Substitutions in a minibinder against a DUF3168 domain-containing protein

The target is a DUF3168 domain-containing protein.

Target sequence: MTARDLQIRLQKDLIELFKDRRYKTPDGKMEPVHVFRQNLPKRESEEAEDPFPYITVVLDSGDVKNQRSSHKIAVFFRIGIYDDDLTNQGHASVLEIMEVMQQHYEETNTLGPFAFNDDEDGFAWALQNEQSWPYFFGAVGMTWEAHAPRRKANKFV

Starting minibinder: MTLEEYELALEYAEKAFEKTTTIEEAKALQSKFEKLYVEAGFDFRDLDSLFSIFFRRGWRLWREENQ

Co-folded model of the target and the binder:
Amino acid sequence: MTARDLQIRLQKDLIELFKDRRYKTPDGKMEPVHVFRQNLPKRESEEAEDPFPYITVVLDSGDVKNQRSSHKIAVFFRIGIYDDDLTNQGHASVLEIMEVMQQHYEETNTLGPFAFNDDEDGFAWALQNEQSWPYFFGAVGMTWEAHAPRRKANKFV
Amino acid sequence: MTLEEYELALEYAEKAFEKTTTIEEAKALQSKFEKLYVEAGFDFRDLDSLFSIFFRRGWRLWREENQ
Repeated sequence: MTARDLQIRLQKDLIELFKDRRYKTPDGKMEPVHVFRQNLPKRESEEAEDPFPYITVVLDSGDVKNQRSSHKIAVFFRIGIYDDDLTNQGHASVLEIMEVMQQHYEETNTLGPFAFNDDEDGFAWALQNEQSWPYFFGAVGMTWEAHAPRRKANKFV
Repeated sequence: MTLEEYELALEYAEKAFEKTTTIEEAKALQSKFEKLYVEAGFDFRDLDSLFSIFFRRGWRLWREENQ
């Protein structure tokens, strides 16, 4: 199964993509986006830092009936931003992250052996509907395709 | 809120979203649950989890309608 490799590649690519942008943390710092795989880390203590700012790369589904090659991997990205500015405009940072991602993956639609399905319906996004100041959330959905020739022996899992 | 109450609330939300069959239903449910969670004072991890449940269902419905 190649989905985990895609997840790792996306994590690394997003870290590089956002390396020069900084966003607020709950403890008053400015940090680049933290990129997690699948889940937010568990908090080990009350003094542990909150995860903001973050993107979590989440595997949603994949084609597991692949005797040969072509299969799709649905990946979504959870975006979390902390912004305590009283203007209540933290959604703008979420939008920036999504827009940077969209431009990047529409321009560079391959990542190693994987290709982003970039037709008109290939980049989905949403913002939360209700206000939850100082926390702001969004999500992105992308479908990726794996290239051949994976197929001789049996699946790697 | 107790851990048990949190787990039951999230399970309730998951079950509710599983019953939606259109994007419009999912979006309406998103607004309903987000309002309830904010009014109940749930923390950011709860809101993130709720949003994930919504987005997973809504995006699947979107793909089905646009395929």

Every structure and binding effect described here was predicted by computation, and none was measured.

Trial 1. D46A replaced an aspartate in the binder's third helix that had no lasting contact with the target. Computed binding went up, and this design became the running best. The alanine made no lasting contact either, so the interface did not explain the gain. Alanine favors helices more than aspartate does, and it may have steadied this one.

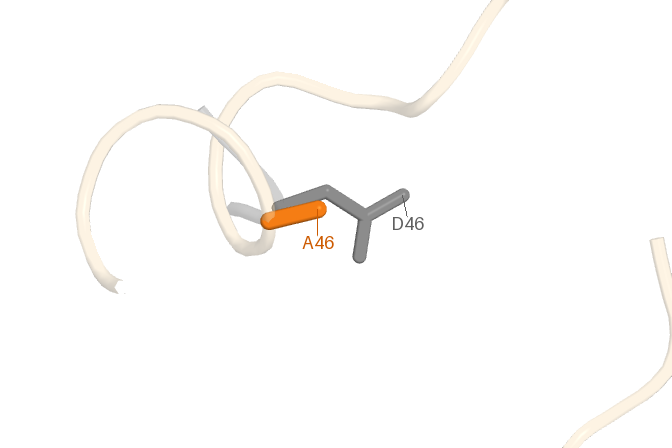
D46A, with no target residue near enough to draw; close-ups show the old side chain in gray, the new one in orange and target residues in blue. These views use one predicted model apiece and draw its polar contacts as dashes; a bond that most other predictions lack is treated as absent in the text.

Trial 2. K35R changed a lysine in the binder's second helix that lay against the target's E130. The substitution was predicted to be harmless but no better, and lysine stayed. Arginine formed a salt bridge with E130, perhaps worth little because water competes for charged groups on a loop.

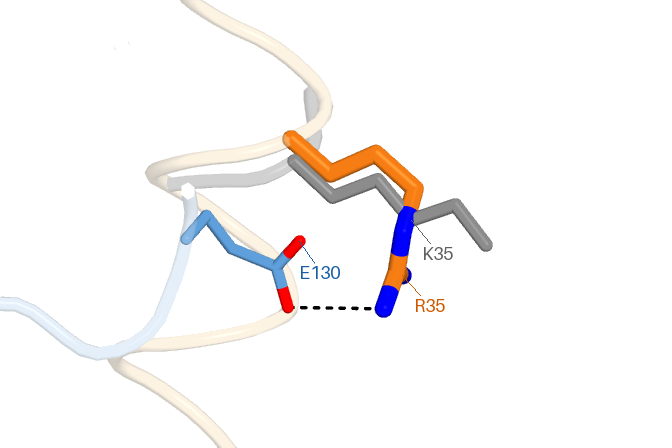
K35R beside target residue E130.

Trial 3. D48T replaced a third-helix aspartate that hydrogen-bonded to the target's Y54, formed a salt bridge with R78 and packed against R78 and F137. The design ranked level with the running best and was set aside. Threonine kept the F137 contact and hydrogen-bonded to the target's Q128 instead, while the binder's Q30 lost its contacts. The salt bridge appeared dispensable when another polar contact was available.

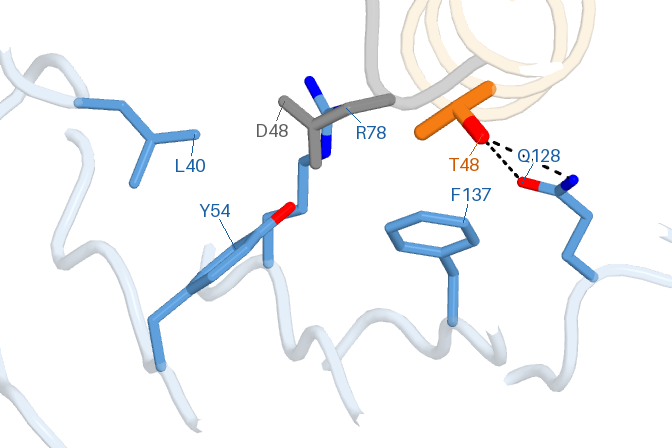
D48T with target residues L40, Y54, R78, Q128 and F137.

Trial 4. W59Y exchanged a third-helix tryptophan that covered the target's A74, V75, F76, A124, G141 and M142. It was predicted to stabilize the complex and was carried forward. Tyrosine still lay on F76, A124 and G141, and it added a hydrogen bond to the target's T143. Elsewhere, the binder's S52 gained a hydrogen bond to the target's R78. An aromatic ring with a polar tip probably suited this patch, where nonpolar surface bordered a threonine.

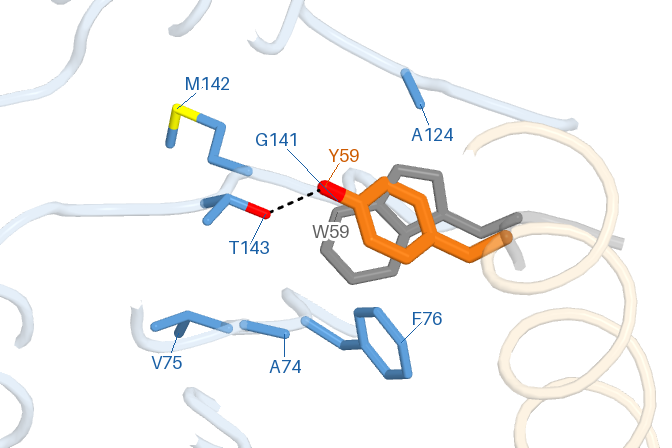
W59Y with target residues A74, V75, F76, A124, G141, M142 and T143.

Trial 5. F55Y added a hydroxyl to the binder phenylalanine that sat among the target's F76, A124 to A126 and A139 to G141. Computed binding went down sharply, and phenylalanine stayed. Tyrosine hydrogen-bonded to the backbone of A124 and G141 but no longer packed on A124 or W125. Those bonds may not have repaid the cost of stripping water from a hydroxyl and fitting it into a snug, largely nonpolar site.

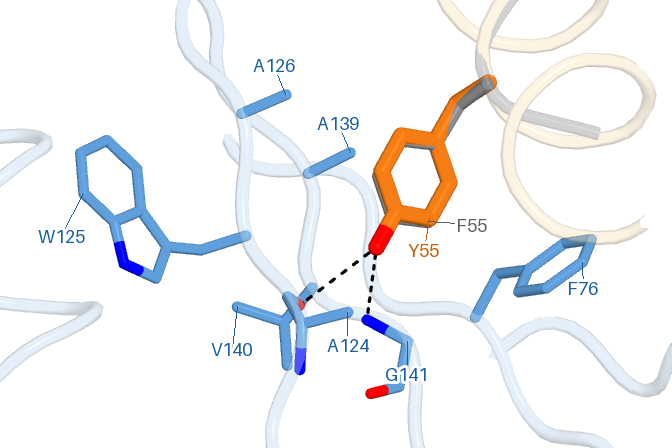
F55Y among target residues F76, A124 to A126 and A139 to G141.

Trial 6. V38T/Y59F/W62T altered a second-helix valine touching the target's S132, the tyrosine bonded to T143, and a third-helix tryptophan resting on D121, G122 and A124. The design ranked far lower and was dropped. T38 made no lasting contact, F59 kept its packing but lacked the hydroxyl for T143, and T62 only grazed D121. Each substitution gave something up, so the loss could not be assigned to any one.

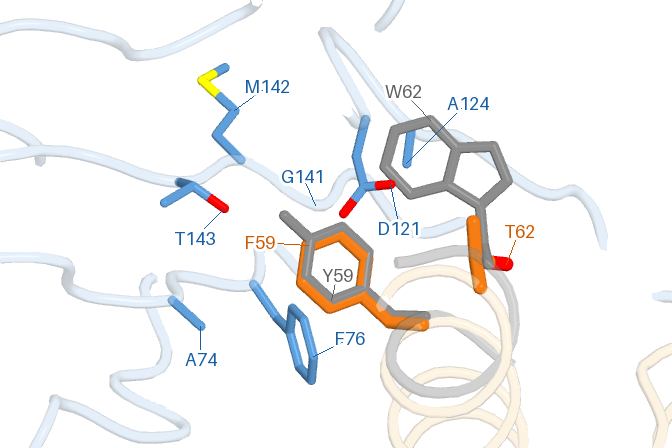
Y59F and W62T with target residues including F76, D121, A124, G141 and T143.

Trial 7. L47A shortened a third-helix leucine that leaned on the target's F137. It was predicted to be very harmful and was not kept. Alanine still reached F137, but the binder's K27, Q30 and V38 lost contacts with the target's N129, L127 and S132, respectively. A bulky nonpolar residue here probably both covered F137 and supported the neighboring second helix.

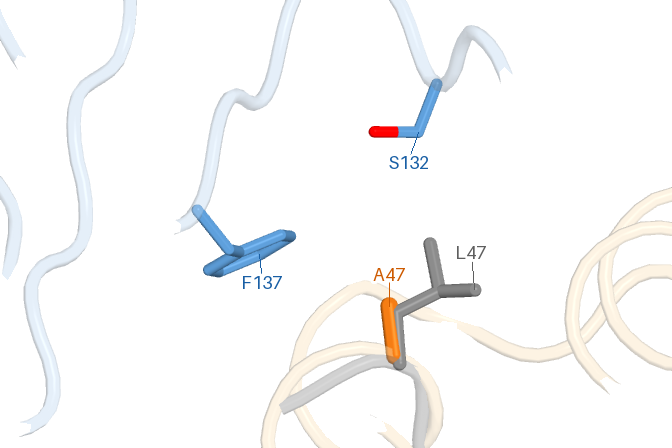
L47A near target residues S132 and F137.

Trial 8. F44W/L47F/G58F enlarged three residues of the third helix. F44 had touched the target's D50, P51, F52 and Y135, L47 had touched F137, and G58 had no lasting partner. Computed binding went up, making this the running best. W44 extended its packing to the target's L40 and F137 and hydrogen-bonded to D50, F47 reached S132 as well as F137, and F58 brushed A124 to A126. Broader nonpolar coverage was a likely cause, though the share of each substitution was unknown.

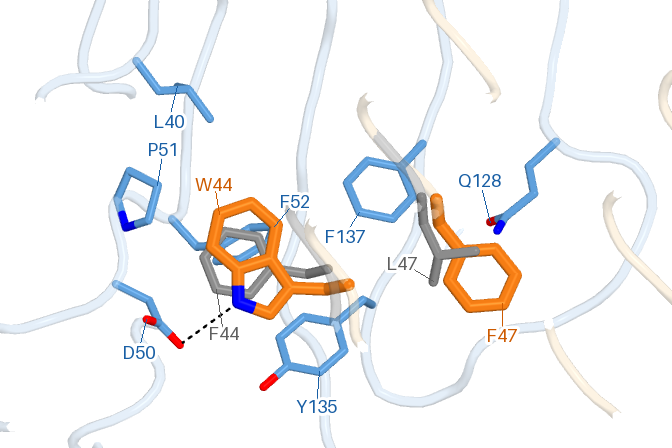
F44W and L47F with target residues including L40, D50, P51, F52, Y135 and F137.

Trial 9. F47M replaced the binder's new phenylalanine, which lay against the target's S132 and F137. The ranking hardly moved, and phenylalanine was retained. Methionine touched the same residues. Taken with L47A, this suggested that the position needed nonpolar bulk but not necessarily a ring.

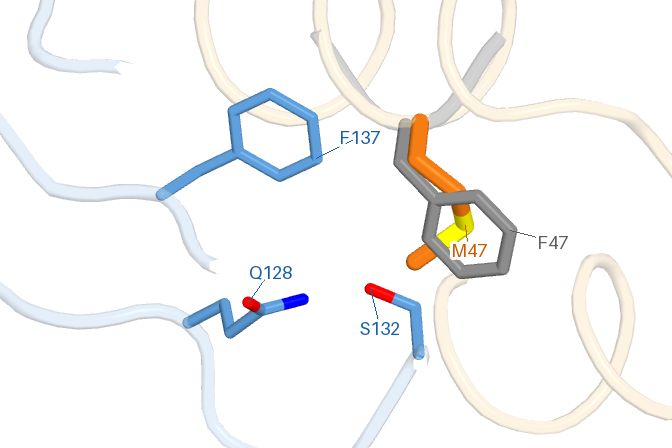
F47M with target residues Q128, S132 and F137.

Trial 10. W44F/F47A/Y59W altered the binder residues that contacted the target's L40 and D50 to F52, its S132 and F137, and its F76 and T143, respectively. The combination was predicted to destabilize the complex greatly and was discarded. F44 lost L40, F137 and the hydrogen bond to D50, A47 lost S132, and W59 made no bond to T143. Alanine at 47 and tryptophan at 59 had each ranked below an alternative in single substitutions, so both plausibly contributed.

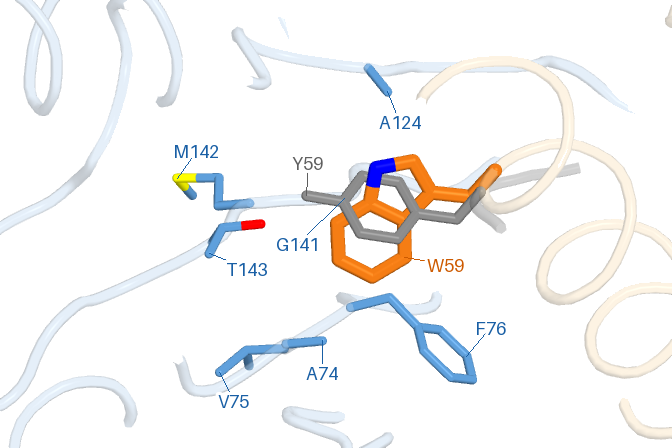
Y59W with target residues including A74, F76, A124, G141 and T143.

Trial 11. E34D shortened a second-helix glutamate that packed on the target's Q128 and E130 and hydrogen-bonded to the backbone of N129 and E130. Computed binding was essentially unchanged, and glutamate remained. Aspartate kept only the packing on E130, suggesting that the bonds to this loop added little.

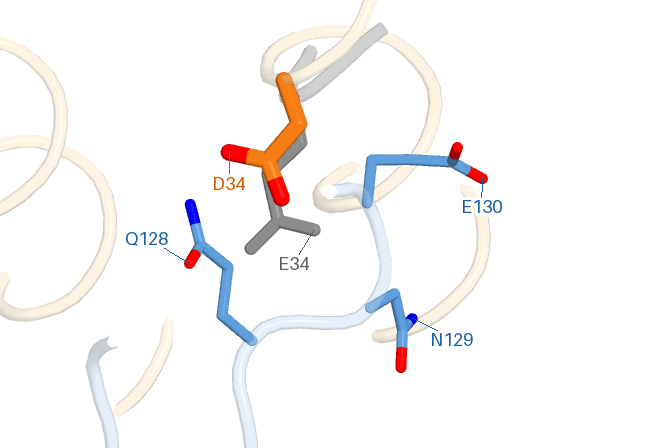
E34D beside target residues Q128, N129 and E130.

Trial 12. F51Y/F58Y/Y59M changed three aromatic residues of the third helix. F51 had lain over the target's A126 to Q128, G138 and A139, F58 had grazed A124 to A126, and Y59 had bonded to T143. The design ranked much lower and went no further. Y51 packed only on Q128 and F137, Y58 merely brushed W125, and M59 lost M142 and the bonds to T143. A hydroxyl at 51 may have displaced the ring, but the changes at 58 and 59 could also have been responsible.

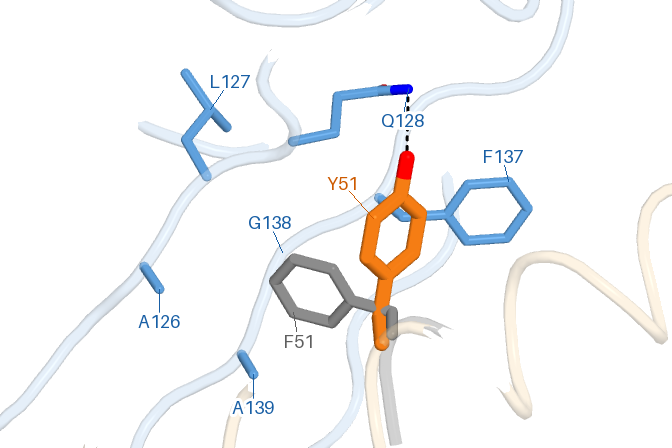
F51Y with target residues A126 to Q128 and F137 to A139.

Trial 13. R63K replaced an arginine near the binder's C-terminus that only skimmed the target's S61, K72, A74, D121 and T143. The predicted effect was neutral, so arginine stayed. Lysine was just as loosely engaged, near D121 and T143. Either long, positive side chain seemed adequate at this rim.

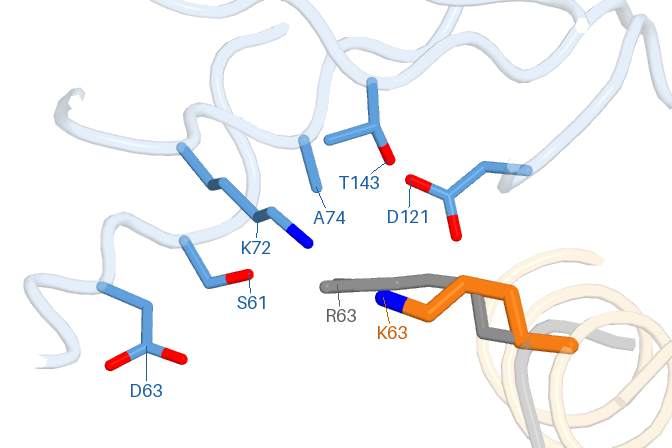
R63K with target residues S61, D63, K72, A74, D121 and T143.

Trial 14. E34T/K35R/W62F changed two binder residues facing the target's Q128 to E130, along with the tryptophan that touched A124 and hydrogen-bonded to the backbone of D121. Computed binding held steady, and the running best stood. T34 kept its packing without the backbone bonds, R35 formed a salt bridge with E130, and F62 lay on G122 and A124. The loop contacts again looked adaptable, and a smaller ring seemed sufficient at 62, although opposing effects could have cancelled.

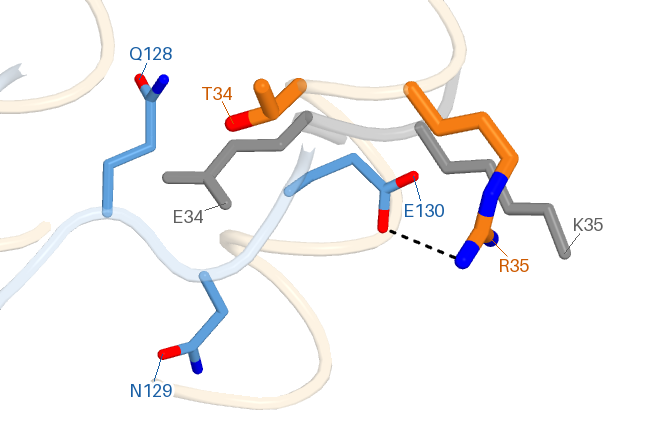
E34T and K35R beside target residues Q128, N129 and E130.

Trial 15. F55I/F58H/N66R replaced the binder phenylalanine seated between the target's F76 and A126, another that grazed A124 to A126, and an asparagine loosely touching E120 and D121. The set was predicted to be harmful and was not adopted. I55 kept F76, A139 and V140 but lost W125, A126 and G141. H58 stayed peripheral, while R66 hydrogen-bonded to the backbone of E120 and packed on D121. Isoleucine probably filled the site less well than a flat ring, though it was not tested alone.

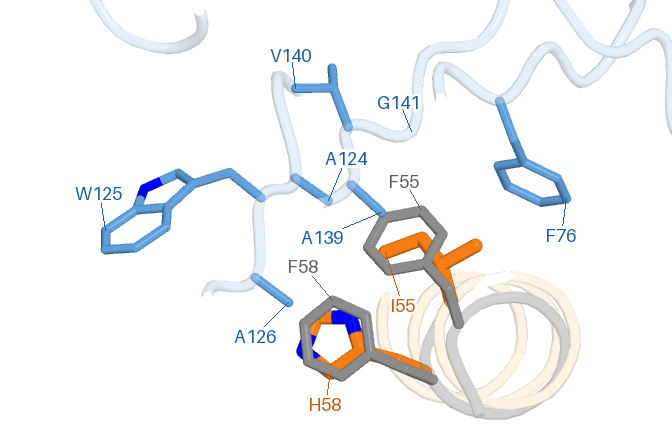
F55I and F58H with target residues F76, A124 to A126 and A139 to G141.

Trial 16. D48G removed the binder side chain that hydrogen-bonded to the target's Y54, paired with R78 and touched F137. Computed binding went down steeply, and aspartate was kept. Glycine barely reached Q128 and F137, and several second-helix contacts disappeared. Since threonine had been tolerated without the Y54 and R78 bonds, their loss alone was an unlikely explanation. Glycine offered no replacement contact and may also have loosened the helix.

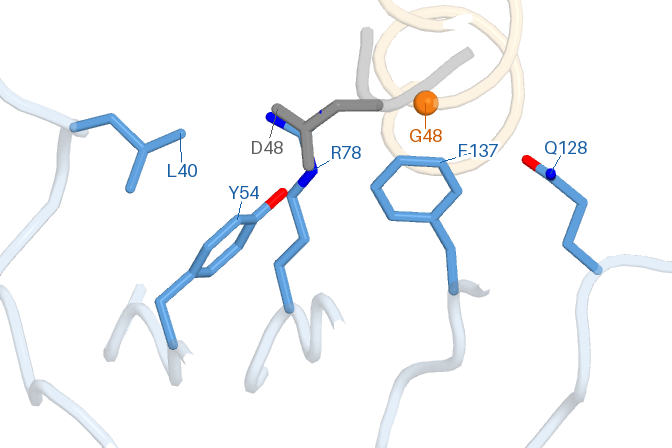
D48G with target residues L40, Y54, R78, Q128 and F137.

Trial 17. Q30A trimmed a second-helix glutamine that hydrogen-bonded to the target's N129 and the backbone of L127. It was predicted to be harmless, without gain, and was not carried forward. Alanine had no lasting target contact, so those bonds apparently contributed little. Their loss in other trials was therefore a weak explanation for any decline.

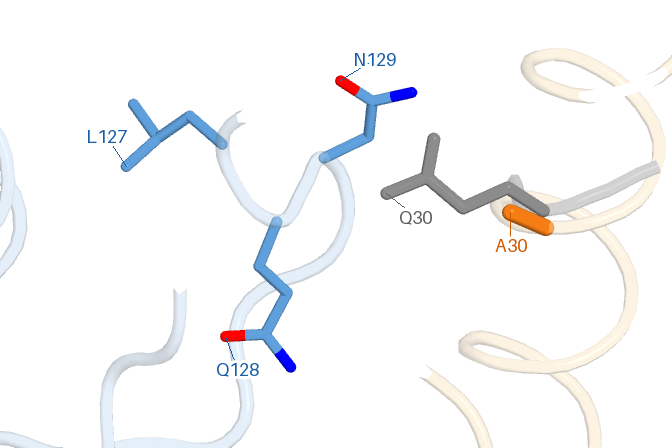
Q30A near target residues L127, Q128 and N129.

Trial 18. Y6Q/D48E/F51L changed a first-helix tyrosine with no lasting target contact, the aspartate bonded to the target's Y54 and R78, and the phenylalanine over A126 to Q128, G138 and A139. The design ranked higher and became the running best. Q6 stayed out of the interface. E48 lost the salt bridge but kept the hydrogen bond to Y54 and packed on both Y54 and F137, while L51 settled on F137 to A139. The binder's W44 also lost contact with the target's D50. A longer side chain at 48 and a smaller one at 51 may have fitted better around F137, but no substitution was isolated.

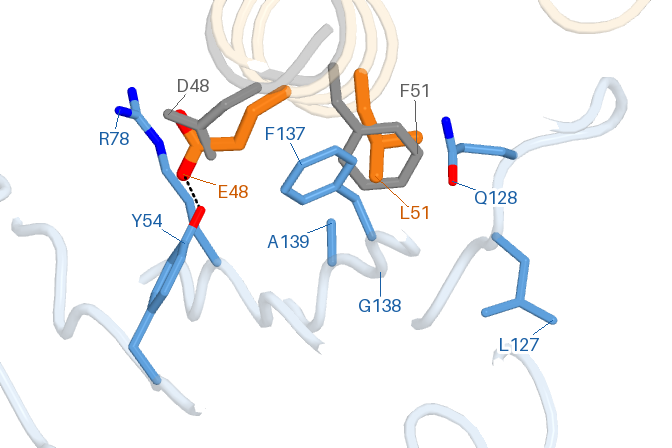
D48E and F51L with target residues including Y54, R78, Q128, F137, G138 and A139.

Trial 19. K35E/E48F/F58M replaced the binder lysine against the target's E130, the glutamate on Y54 and F137, and the phenylalanine brushing A124 and W125. The design ranked far lower and was rejected. The modelled complex was too uncertain for new contacts to be read. Repulsion between the binder's E35 and the target's E130, or crowding by a ring at 48, were possible causes, but neither could be confirmed.

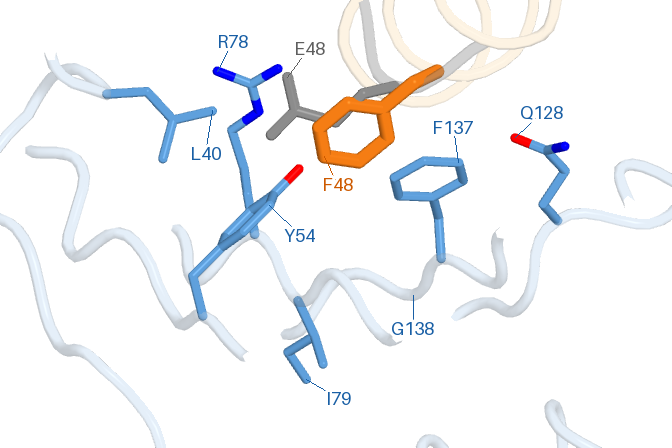
E48F with target residues including L40, Y54, R78, Q128 and F137.

The best design overall came from trial 18 and carried Y6Q/F44W/D46A/L47F/D48E/F51L/G58F/W59Y. It ranked far higher than the starting minibinder, and its interface was predicted with confidence.

Final minibinder: MTLEEQELALEYAEKAFEKTTTIEEAKALQSKFEKLYVEAGFDWRAFESLLSIFFRRFYRLWREENQ

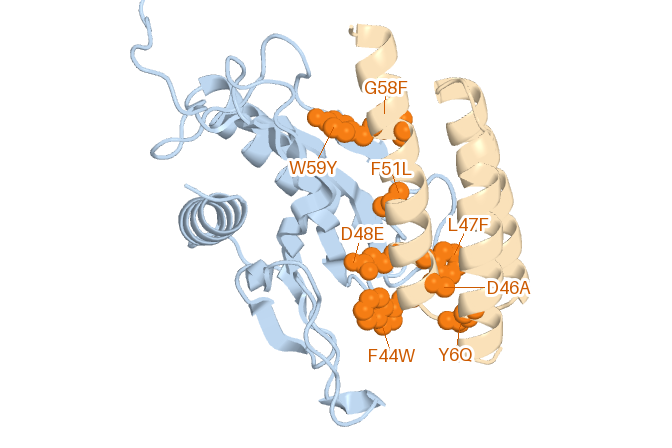
The whole final complex, with the target in pale blue, the binder in pale orange and side chains that differ from the start as orange spheres.

The predictions favored a binder that laid the largely nonpolar face of its third helix across the target's strands. At binder position 55 they favored phenylalanine, set among the target's F76, A124 to A126 and A139 to G141. At 59 they preferred tyrosine, with its ring on the same surface and its hydroxyl at T143. Position 47 needed nonpolar bulk against the target's F137, which phenylalanine and methionine supplied about equally. Position 48 suited a polar side chain, with or without a salt bridge to R78.

With support only from combined substitutions, the predictions also favored tryptophan at binder position 44 against the target's L40, P51, F52 and Y135, glutamate at 48 on Y54, leucine at 51 over F137 to A139, and an aromatic ring at 62 near A124. Alanine was preferred to aspartate at 46, outside the contact surface. Binder positions 30, 34, 35 and 63 tolerated some change without improving.

The clearest things to avoid, by these predictions, were a hydroxyl on the ring at 55, alanine at 47 and glycine at 48. An added hydrogen bond or salt bridge did not reliably raise computed binding, and preserving close nonpolar packing along the third helix appeared to matter more.